# Fitting a minibinder to a response regulator helix

How can a small protein cover exposed hydrophobic side chains while accommodating the charges beside them? That is the problem posed by this site on a two-component system response regulator from Bacillota. The binder has 63 residues and three helices. Every structure and every effect on binding described here comes from computation, with no experiment behind it.

Target sequence: MRTFKIAICEDDRDQNEHINYMIKKSCIFLSSEHQKFEISNTFYSYESIFQFINSSSKLPDIYFLDIQLSSKPDDKNGIELANLIRNKQKTAQIIFITTHDELALLTFEYQIEALDYIVKSNEEAKIQTKITQDLEKSAYKLEEFLEKKNNIFTYQIGNNFYRVNTDDIYYISTTPFPHRLKIIAKNEISEFTGDIKNIQDKIPGFIKVSQSYLVNMKNITSINLKKRLILFPTGEEIQFAFSAKRKIKEYLMAD

Starting binder: RRRRRLRRQIREFRRYKQRYRDRRRRRDYRRRRDNRDFEEFLFKFIDILFREFGVDDVLRAFR

In silico complex, binder last:
């Protein structure tokens, strides 16, 4: 079960309370065994959320922001706030909720990639529906980011670090040199320092099929169980050890 | 007393919410308008819970 944390920034206290109330209703409406939403922070000024973002070790996932945060035209506004959040949190989900429909184009100019722009002049039921939909979309996008992060394998060559999507890897093998491994991927063949024992726990879904091979079973072409051969789209074949046969059968049967 | 009443109302809300989810899964063109009305009913139900038991107590009970 995951709980998504929501922050609100609106300088008008009555409007802040009203937005808070509508978001709380959406949180109840969307609650399930697998996902929950809660308001973790409520802010009334640019300065207070600025200090929080720069001092806190744990930041909200989803932000509802008004664009106008002060009556003074030169004061920082919600678009500047969204830019700050985006620069610090690539995954943050940003929703504007404001009276100013004419300012939506500025969010594109700053490349904020806001999820939605809700105009407060809409009827309350329509605003409620948009908030609920935007929370659902936020959860979907945040889970998608997490899935991509978990599918990344990082390795080092010299002083450089490289990242590859594990879905692109065919296998990792030993080389004649101790602690030196070879990675075979769709568009890459590289050598790096490591041991299969240390890596197999880092890449879920890979099977150690011998002392020499750690295989992504999702990317094979075929398996011959009698000859104990795995064929890859590269045309390469590797032989798996007799001791790995049960694990390979279990993978094939899990379907 | 008051806590028992809240728990009973939450169970009732969850029953209606499950019916709403079941209706959304069905692909019936005529039911799209009915689903919006049912959604509004559920939000109204939440409004009543907040008014009757207090927002914080209701949120705590759904946690």
């Amino acid at each position: 079960m995951r709980t998504f944390k929501i922050a609100i920034c609106e300088d008008d206290r009555d409007q802040n309370e009203h937005i808070n109330y509508m978001i709380k209703k959406s949180c109840i409406f969307l609650s399930s065994e697998h996902q929950k939403f809660e308001i973790s922070n409520t802010f009334y000024s640019y300065e207070s959320i600025f200090q929080f973002i720069n001092s806190s070790s744990k930041l909200p996932d989803i932000y509802f922001l008004d664009i106008q945060l002060s009556s003074k035209p030169d004061d920082k506004n919600g678009i500047e706030l969204a830019n700050l959040i985006r620069n610090k949190q690539k995954t943050a989900q940003i929703i504007f909720i404001t009276t100013h429909d004419e300012l939506a184009l500025l969010t594109f100019e700053y490349q904020i990639e806001a999820l939605d722009y809700i105009v407060k002049s809409n009827e309350e039921a329509k605003i409620q529906t948009k908030i609920t939909q935007d929370l659902e979309k936020s959860a979907y996008k945040l889970e998608e980011f997490l899935e991509k992060k978990n599918n990344i394998f990082t390795y080092q060559i010299g002083n450089n670090f490289y990242r590859v999507n594990t879905d692109d890897i065919y296998y990792i093998s030993t080389t004649p040199f101790p602690h030196r491994l070879k990675i075979i991927a769709k568009n890459e063949i590289s050598e790096f320092t490591g041991d299969i024992k240390n890596i197999q726990d880092k890449i879920p879904g890979f099977i150690k099929v011998s002392q020499s091979y750690l295989v992504n079973m999702k990317n094979i072409t075929s398996i011959n169980l009698k000859k104990r051969l795995i064929l890859f789209p590269t045309g390469e074949e590797i032989q798996f050890a007799f001791s790995a046969k049960r694990k390979i059968k279990e993978y094939l049967m899990a379907d | 007393r008051r806590r028992r009443r809240l728990r009973r109302q939450i169970r009732e809300f969850r029953r209606y919410k499950q019916r709403y989810r079941d209706r959304r899964r069905r692909r019936d063109y005529r039911r799209r308008r009915d689903n919006r009305d049912f959604e509004e009913f559920l939000f109204k139900f939440i409004d009543i819970l907040f008014r009757e038991f207090g927002v914080d107590d209701v949120l705590r009970a759904f946690r």

On the target, I28 and F29 share a helix with Y21, K24 and K25. A loop containing S31 leads to a strand bearing K36 and E38, and another helix supplies Q128, T132 and E136. Each step mutates the current lead, which at first is the starting binder.

## The target helix and its adjoining loop

Step 1. Does F50E with R63Y strengthen binding to the target?

Result: No, predicted binding gets much weaker. In the current lead, F50 on helix 2 rests against target Y21, K24, K25 and I28, while the terminal R63 forms a salt bridge with target E38. The variant cannot be placed reliably. Losing either the broad ring or the charge pair could be responsible.

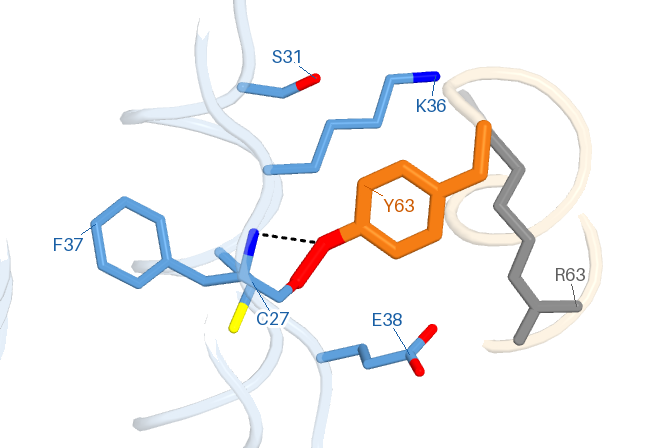
R63Y near target K36 and E38, with the old side chain gray, the new one orange and target residues blue. The close-ups each come from a single predicted structure, whose polar contacts are dashed; only those that persist from model to model count as bonds in the text.

Step 2. Is the K17Q variant a stronger or weaker binder than the current lead?

Result: Stronger, by prediction, and it becomes the current lead. On helix 1, glutamine keeps lysine's hydrogen bonds to the backbone of target I28, F29 and S31. Binder R21 gains one to the target L30 backbone, although binder R14 now approaches the like-charged target K36. A neutral donor may suit this spot because the binder is already crowded with positive charge.

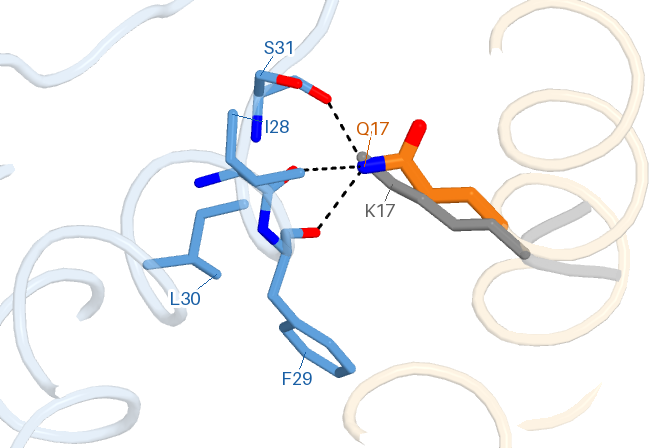
K17Q beside target I28, F29, L30 and S31.

Step 3. Does the variant with F13M, I46W and V58M hold the target more tightly?

Result: Seemingly not; its modelled grip loosens sharply. Before mutation, F13 on helix 1 contacts target I28, V58 on helix 3 grazes it, and I46 on helix 2 nestles against target K25, I28 and F29. No trustworthy pose emerges afterward. Tryptophan may overfill this central space, but the mutations are not tested separately.

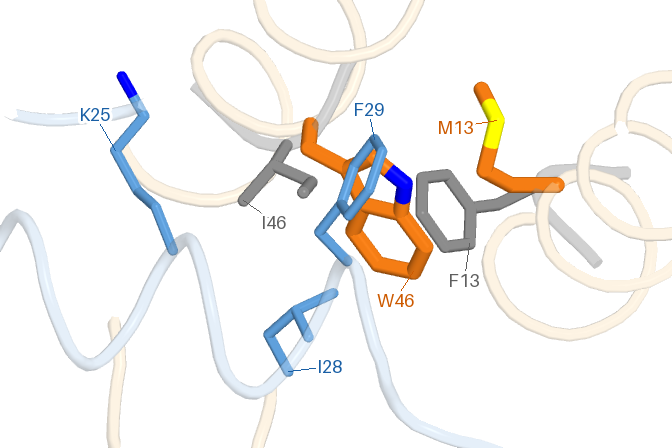
I46W and F13M, overlaid on the earlier design's pose, near target K25, I28 and F29.

## Helix 3 and the polar rim

Step 4. Does V55I weaken the interaction?

Result: No, the computed interaction is essentially unaffected, so the current lead stays. Valine on helix 3 touches target Y21 and K24, whereas isoleucine touches only Y21. Either branched hydrophobic side chain appears adequate.

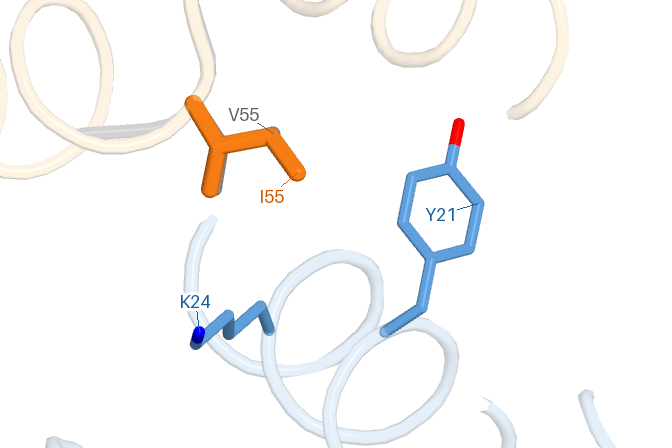
V55I beside target Y21 and K24.

Step 5. Which way does affinity move with F13Y, R21N and D47L?

Result: Far downward, in the prediction. Binder Y13 still meets target I28, but the shorter N21 loses arginine's hydrogen bonds to the backbone of target L30 and S31. On helix 2, L47 leans on target Y21, giving up aspartate's hydrogen bond to it and the salt bridge to target K25. These polar losses plausibly contribute.

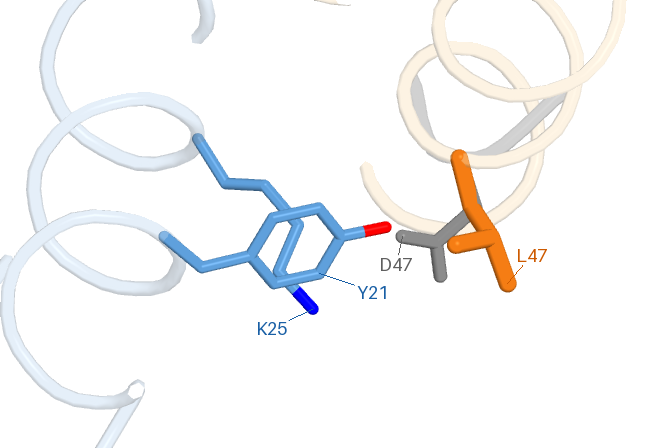
D47L beside target Y21 and K25.

Step 6. Does L59I strengthen binding?

Result: No, predicted binding stays about the same, and L59 remains. Both isomers lie against target K24 and I28 from helix 3, suggesting that the position of the branch matters little.

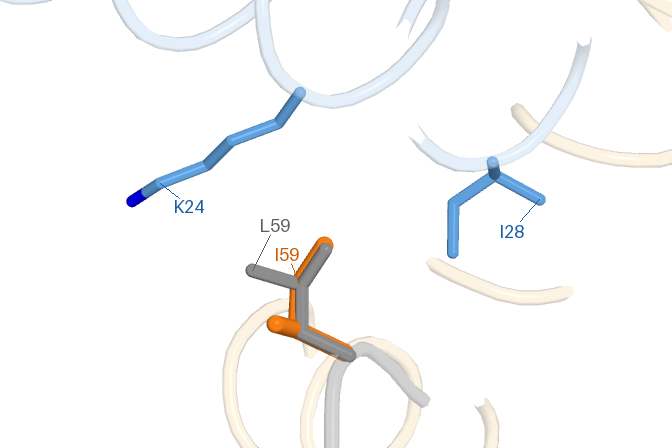
L59I beside target K24 and I28.

## Around F29 and the loop

Step 7. Is the variant with E39A, F43Y and V55I stronger or weaker than the current lead?

Result: Predicted to be stronger, so all three mutations carry forward. On helix 2, A39 keeps glutamate's contact with target F29 without placing a charge by the ring. Y43 retains phenylalanine's packing against target K25, F29 and Q128 and adds a hydrogen bond to target T132. Binder I55 touches target Y21 and K24, as valine does. V55I alone is neutral in step 4, which points toward the helix 2 mutations without separating them.

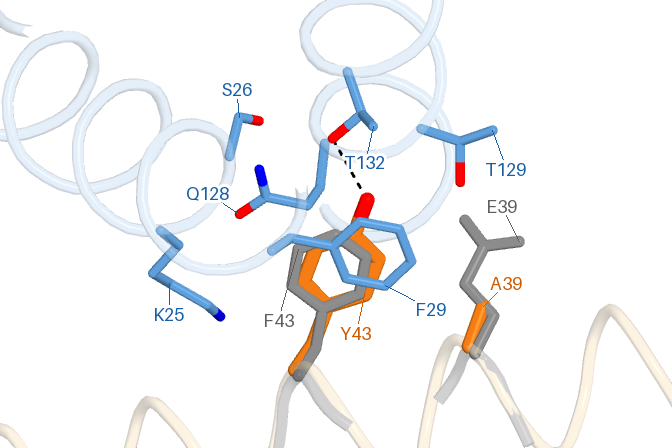
F43Y and E39A near target K25, F29, Q128 and T132.

Step 8. Does the R14Y variant hold on more tightly?

Result: Seemingly not; its modelled grip stays similar, and R14 is kept. This helix 1 arginine hydrogen-bonds to target S31 but sits near the positive target K36. Tyrosine hydrogen-bonds to both and rests on S31. Binder Q17, however, loses its bond to the target I28 backbone, perhaps cancelling the gain.

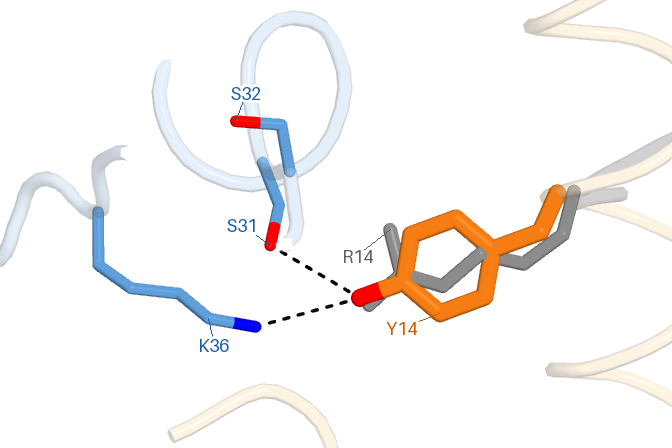
R14Y near target S31, S32 and K36.

Step 9. Do R2L, R21F and E52R together weaken the interaction?

Result: No, the predicted interaction is essentially unchanged, and none is adopted. Binder positions 2 and 52 have no lasting target contact in either form. F21 trades arginine's backbone hydrogen bonds for packing against target F29 and L30, possibly an even exchange.

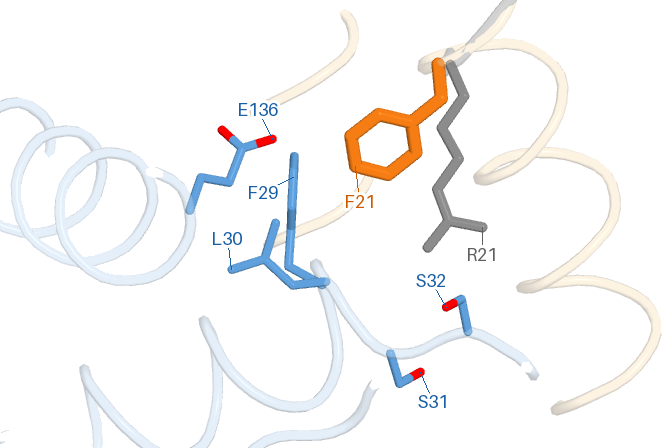
R21F near target F29, L30 and S31.

Step 10. Which way does affinity move with R36E?

Result: Nowhere; computed affinity stays put, as does the current lead. Neither side chain at this helix 2 position steadily contacts the target, which likely explains why reversing the charge matters so little.

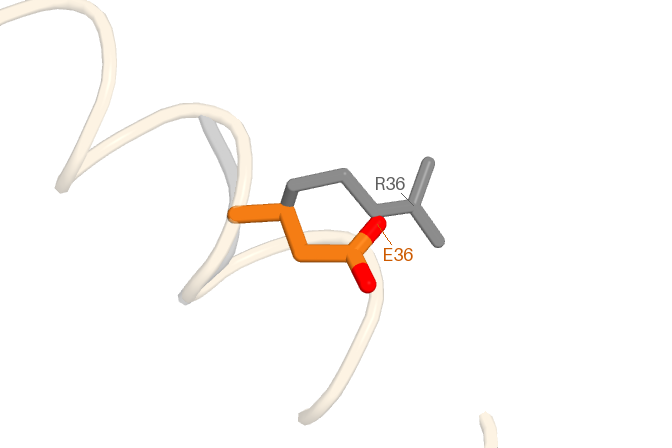
R36E, with no target residue close enough to draw.

Step 11. Does Y20K strengthen binding?

Result: No, predicted binding becomes far weaker. Lysine on helix 1 still touches target F29, as tyrosine does, but binder R21 loses its hydrogen bond to the target L30 backbone. A flexible, charged chain probably covers F29 less well than a flat ring. Keeping a contact does not guarantee keeping its value.

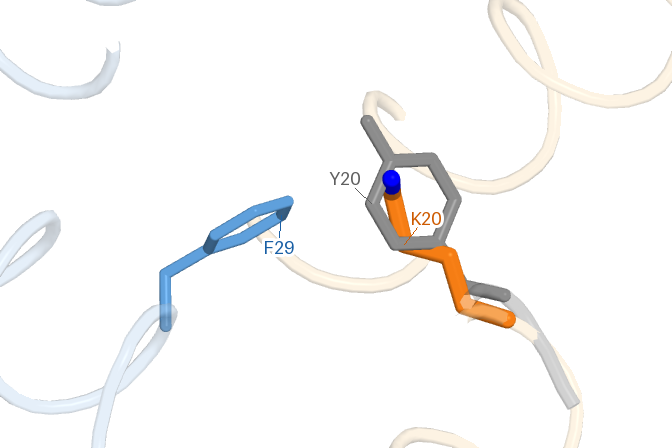
Y20K beside target F29.

Step 12. Is the variant with F13Y, Y20I and R63G stronger or weaker than the current lead?

Result: Much weaker, as modelled. Binder Y13 stays against target I28, but I20 loses hold of target F29. Binder G63 exchanges the salt bridge with target E38 for a backbone hydrogen bond to target K36. Binder Q17 loses its bond to target I28, and binder R14 is no longer near target K36. The result fits a need for a ring at position 20, though the other mutations may share responsibility.

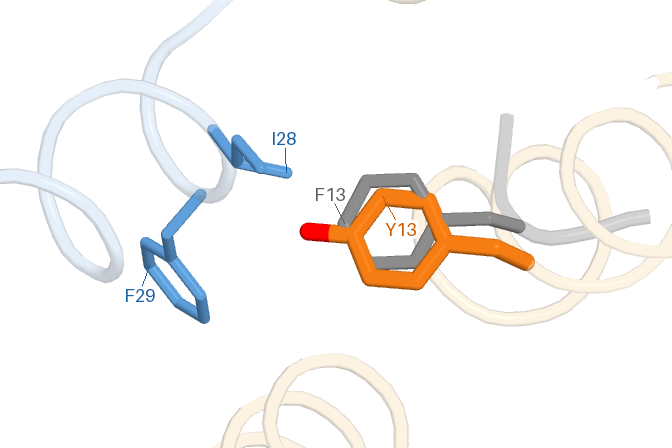
F13Y near target I28 and F29.

## Helices 1 and 2 across the site

Step 13. Does the E40Q variant hold on more tightly?

Result: Seemingly not; its predicted grip is similar, so E40 stays. Glutamate on helix 2 has no steady target partner, and glutamine only brushes target A125 and T129, apparently too lightly to matter.

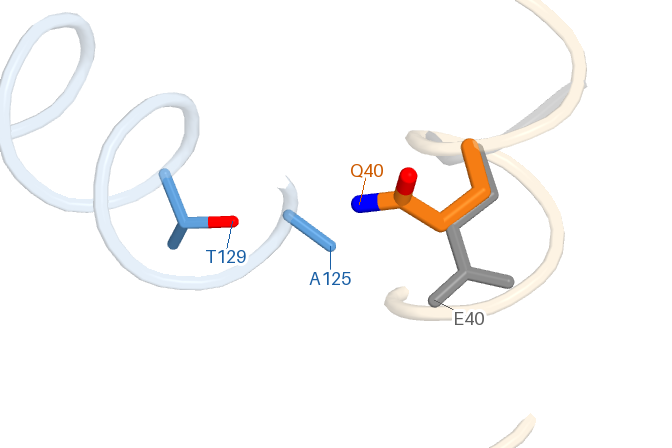
E40Q near target A125 and T129.

Step 14. Do R24S, I46V and D47W together weaken the interaction?

Result: Yes, the modelled interaction weakens greatly. On helix 1, S24 loses arginine's salt bridge to target E136. The smaller V46 keeps target K25 and I28 but no longer reaches F29. Binder W47 merely skims target Y21, losing aspartate's bonds to it and to target K25. Binder Y43 also parts from K25. Any of these losses could contribute.

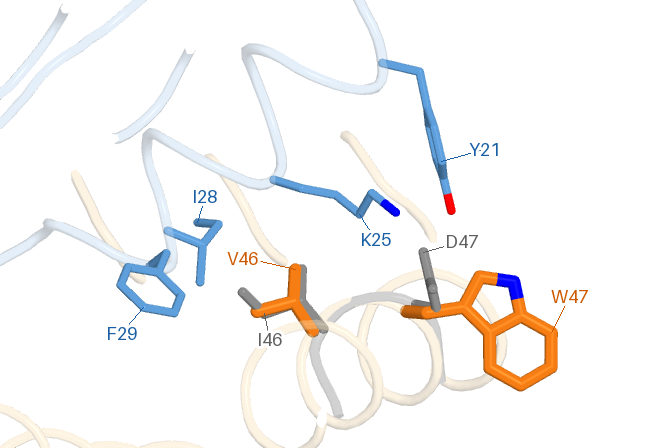
I46V and D47W near target Y21, K25, I28 and F29.

Step 15. Which way does affinity move with R14N, Q17I and Y43Q?

Result: Steeply downward, by prediction. Binder N14 loses the bond to target S31. I17 touches target F29, but its hydrocarbon side chain cannot replace glutamine's hydrogen bonds. Q43 keeps target K25 and Q128 while losing F29 and T132. Binder R21 shifts a backbone bond from target L30 to F29. The lost hydrogen bonds and ring packing probably both cost something.

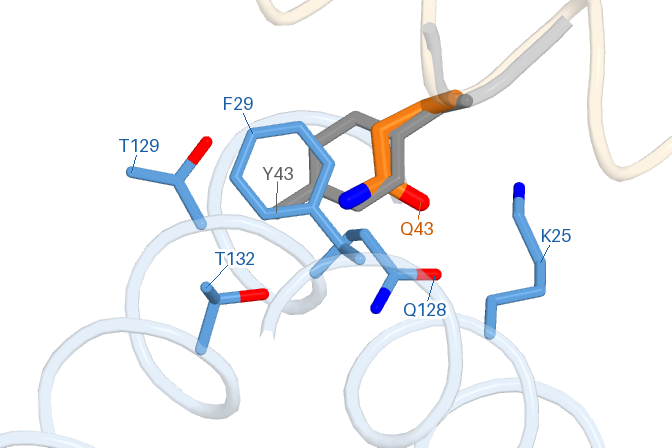
Y43Q near target K25, F29, Q128 and T132.

Step 16. Does combining R24K, D47E and L59R strengthen binding?

Result: No, computed binding gets much weaker. Binder K24 scarcely reaches target E136, losing the salt bridge. Binder E47 still pairs with target K25 but drops the hydrogen bond to target Y21. Binder R59 leaves target I28 and brings positive charge against target K24. Binder Y43 also loses target K25, and binder R14 is no longer near target K36. Repulsion may contribute, as may the altered reach of side chains that keep their charge.

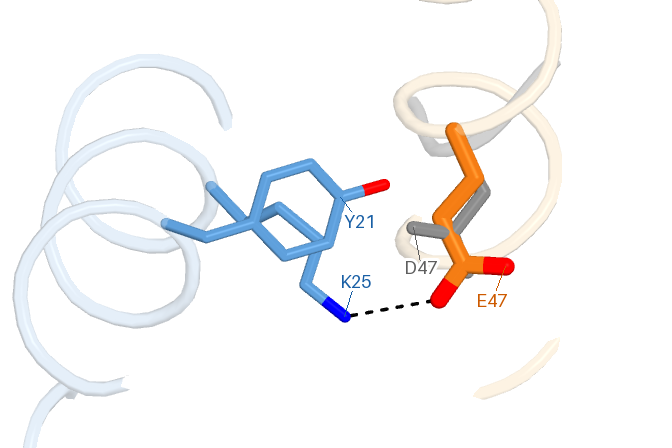
D47E beside target Y21 and K25.

Step 17. Is the variant with R21F and N35L stronger or weaker than the current lead?

Result: Stronger in the prediction, and both mutations are kept. Binder F21 again replaces backbone hydrogen bonds with packing on target F29 and L30. Position 35 on helix 2 has no steady target contact before or after. Because R21F brings no gain with different partners in step 9, the contacts alone do not explain this improvement.

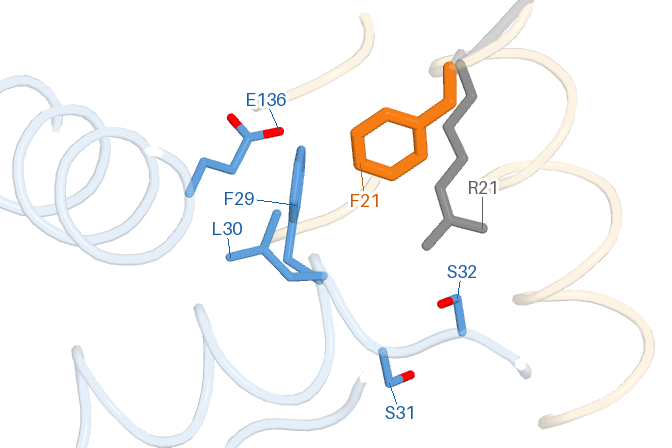
R21F beside target F29, L30 and S31.

## What this target wants from a binder

The best design comes from step 17 and carries K17Q, R21F, N35L, E39A, F43Y and V55I. It is predicted to bind far better than the starting binder, with a confidently modelled interface.

Final binder: RRRRRLRRQIREFRRYQQRYFDRRRRRDYRRRRDLRDFAEFLYKFIDILFREFGIDDVLRAFR

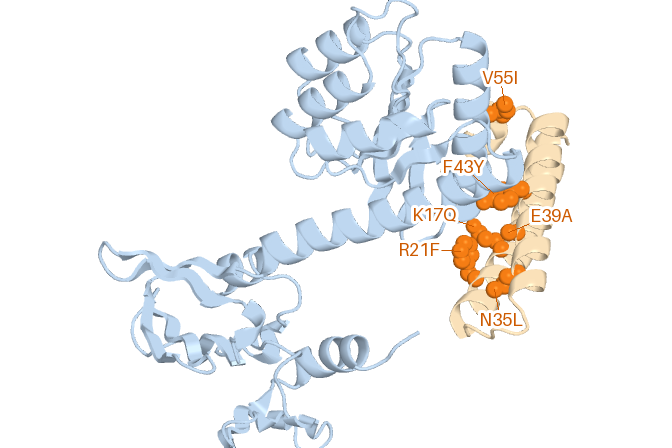
The final complex, with the target pale blue, the binder pale orange and side chains that differ from the start shown as orange spheres.

The predictions favor a hydrophobic cover over target I28 and F29. Binder F13, I46, F50, L59 and F62 surround I28, while Y20, F21, A39, L42, Y43 and I46 surround F29. The case for an aromatic ring is clearest at binder position 20. Positions 55 and 59 tolerate small changes among branched hydrophobic residues.

Around that cover, the predictions favor well-placed polar groups: binder Q17 facing the target backbone, the Y43 hydroxyl at target T132, D47 at target Y21 and K25, R24 at target E136, and R63 at target E38. Of these, only Q17 is supported by a single mutation.

The modelled results argue against lysine at binder position 20. Less directly, since the mutations come in groups, they discourage resizing I46, replacing D47, or adding charge at binder positions 50 and 59.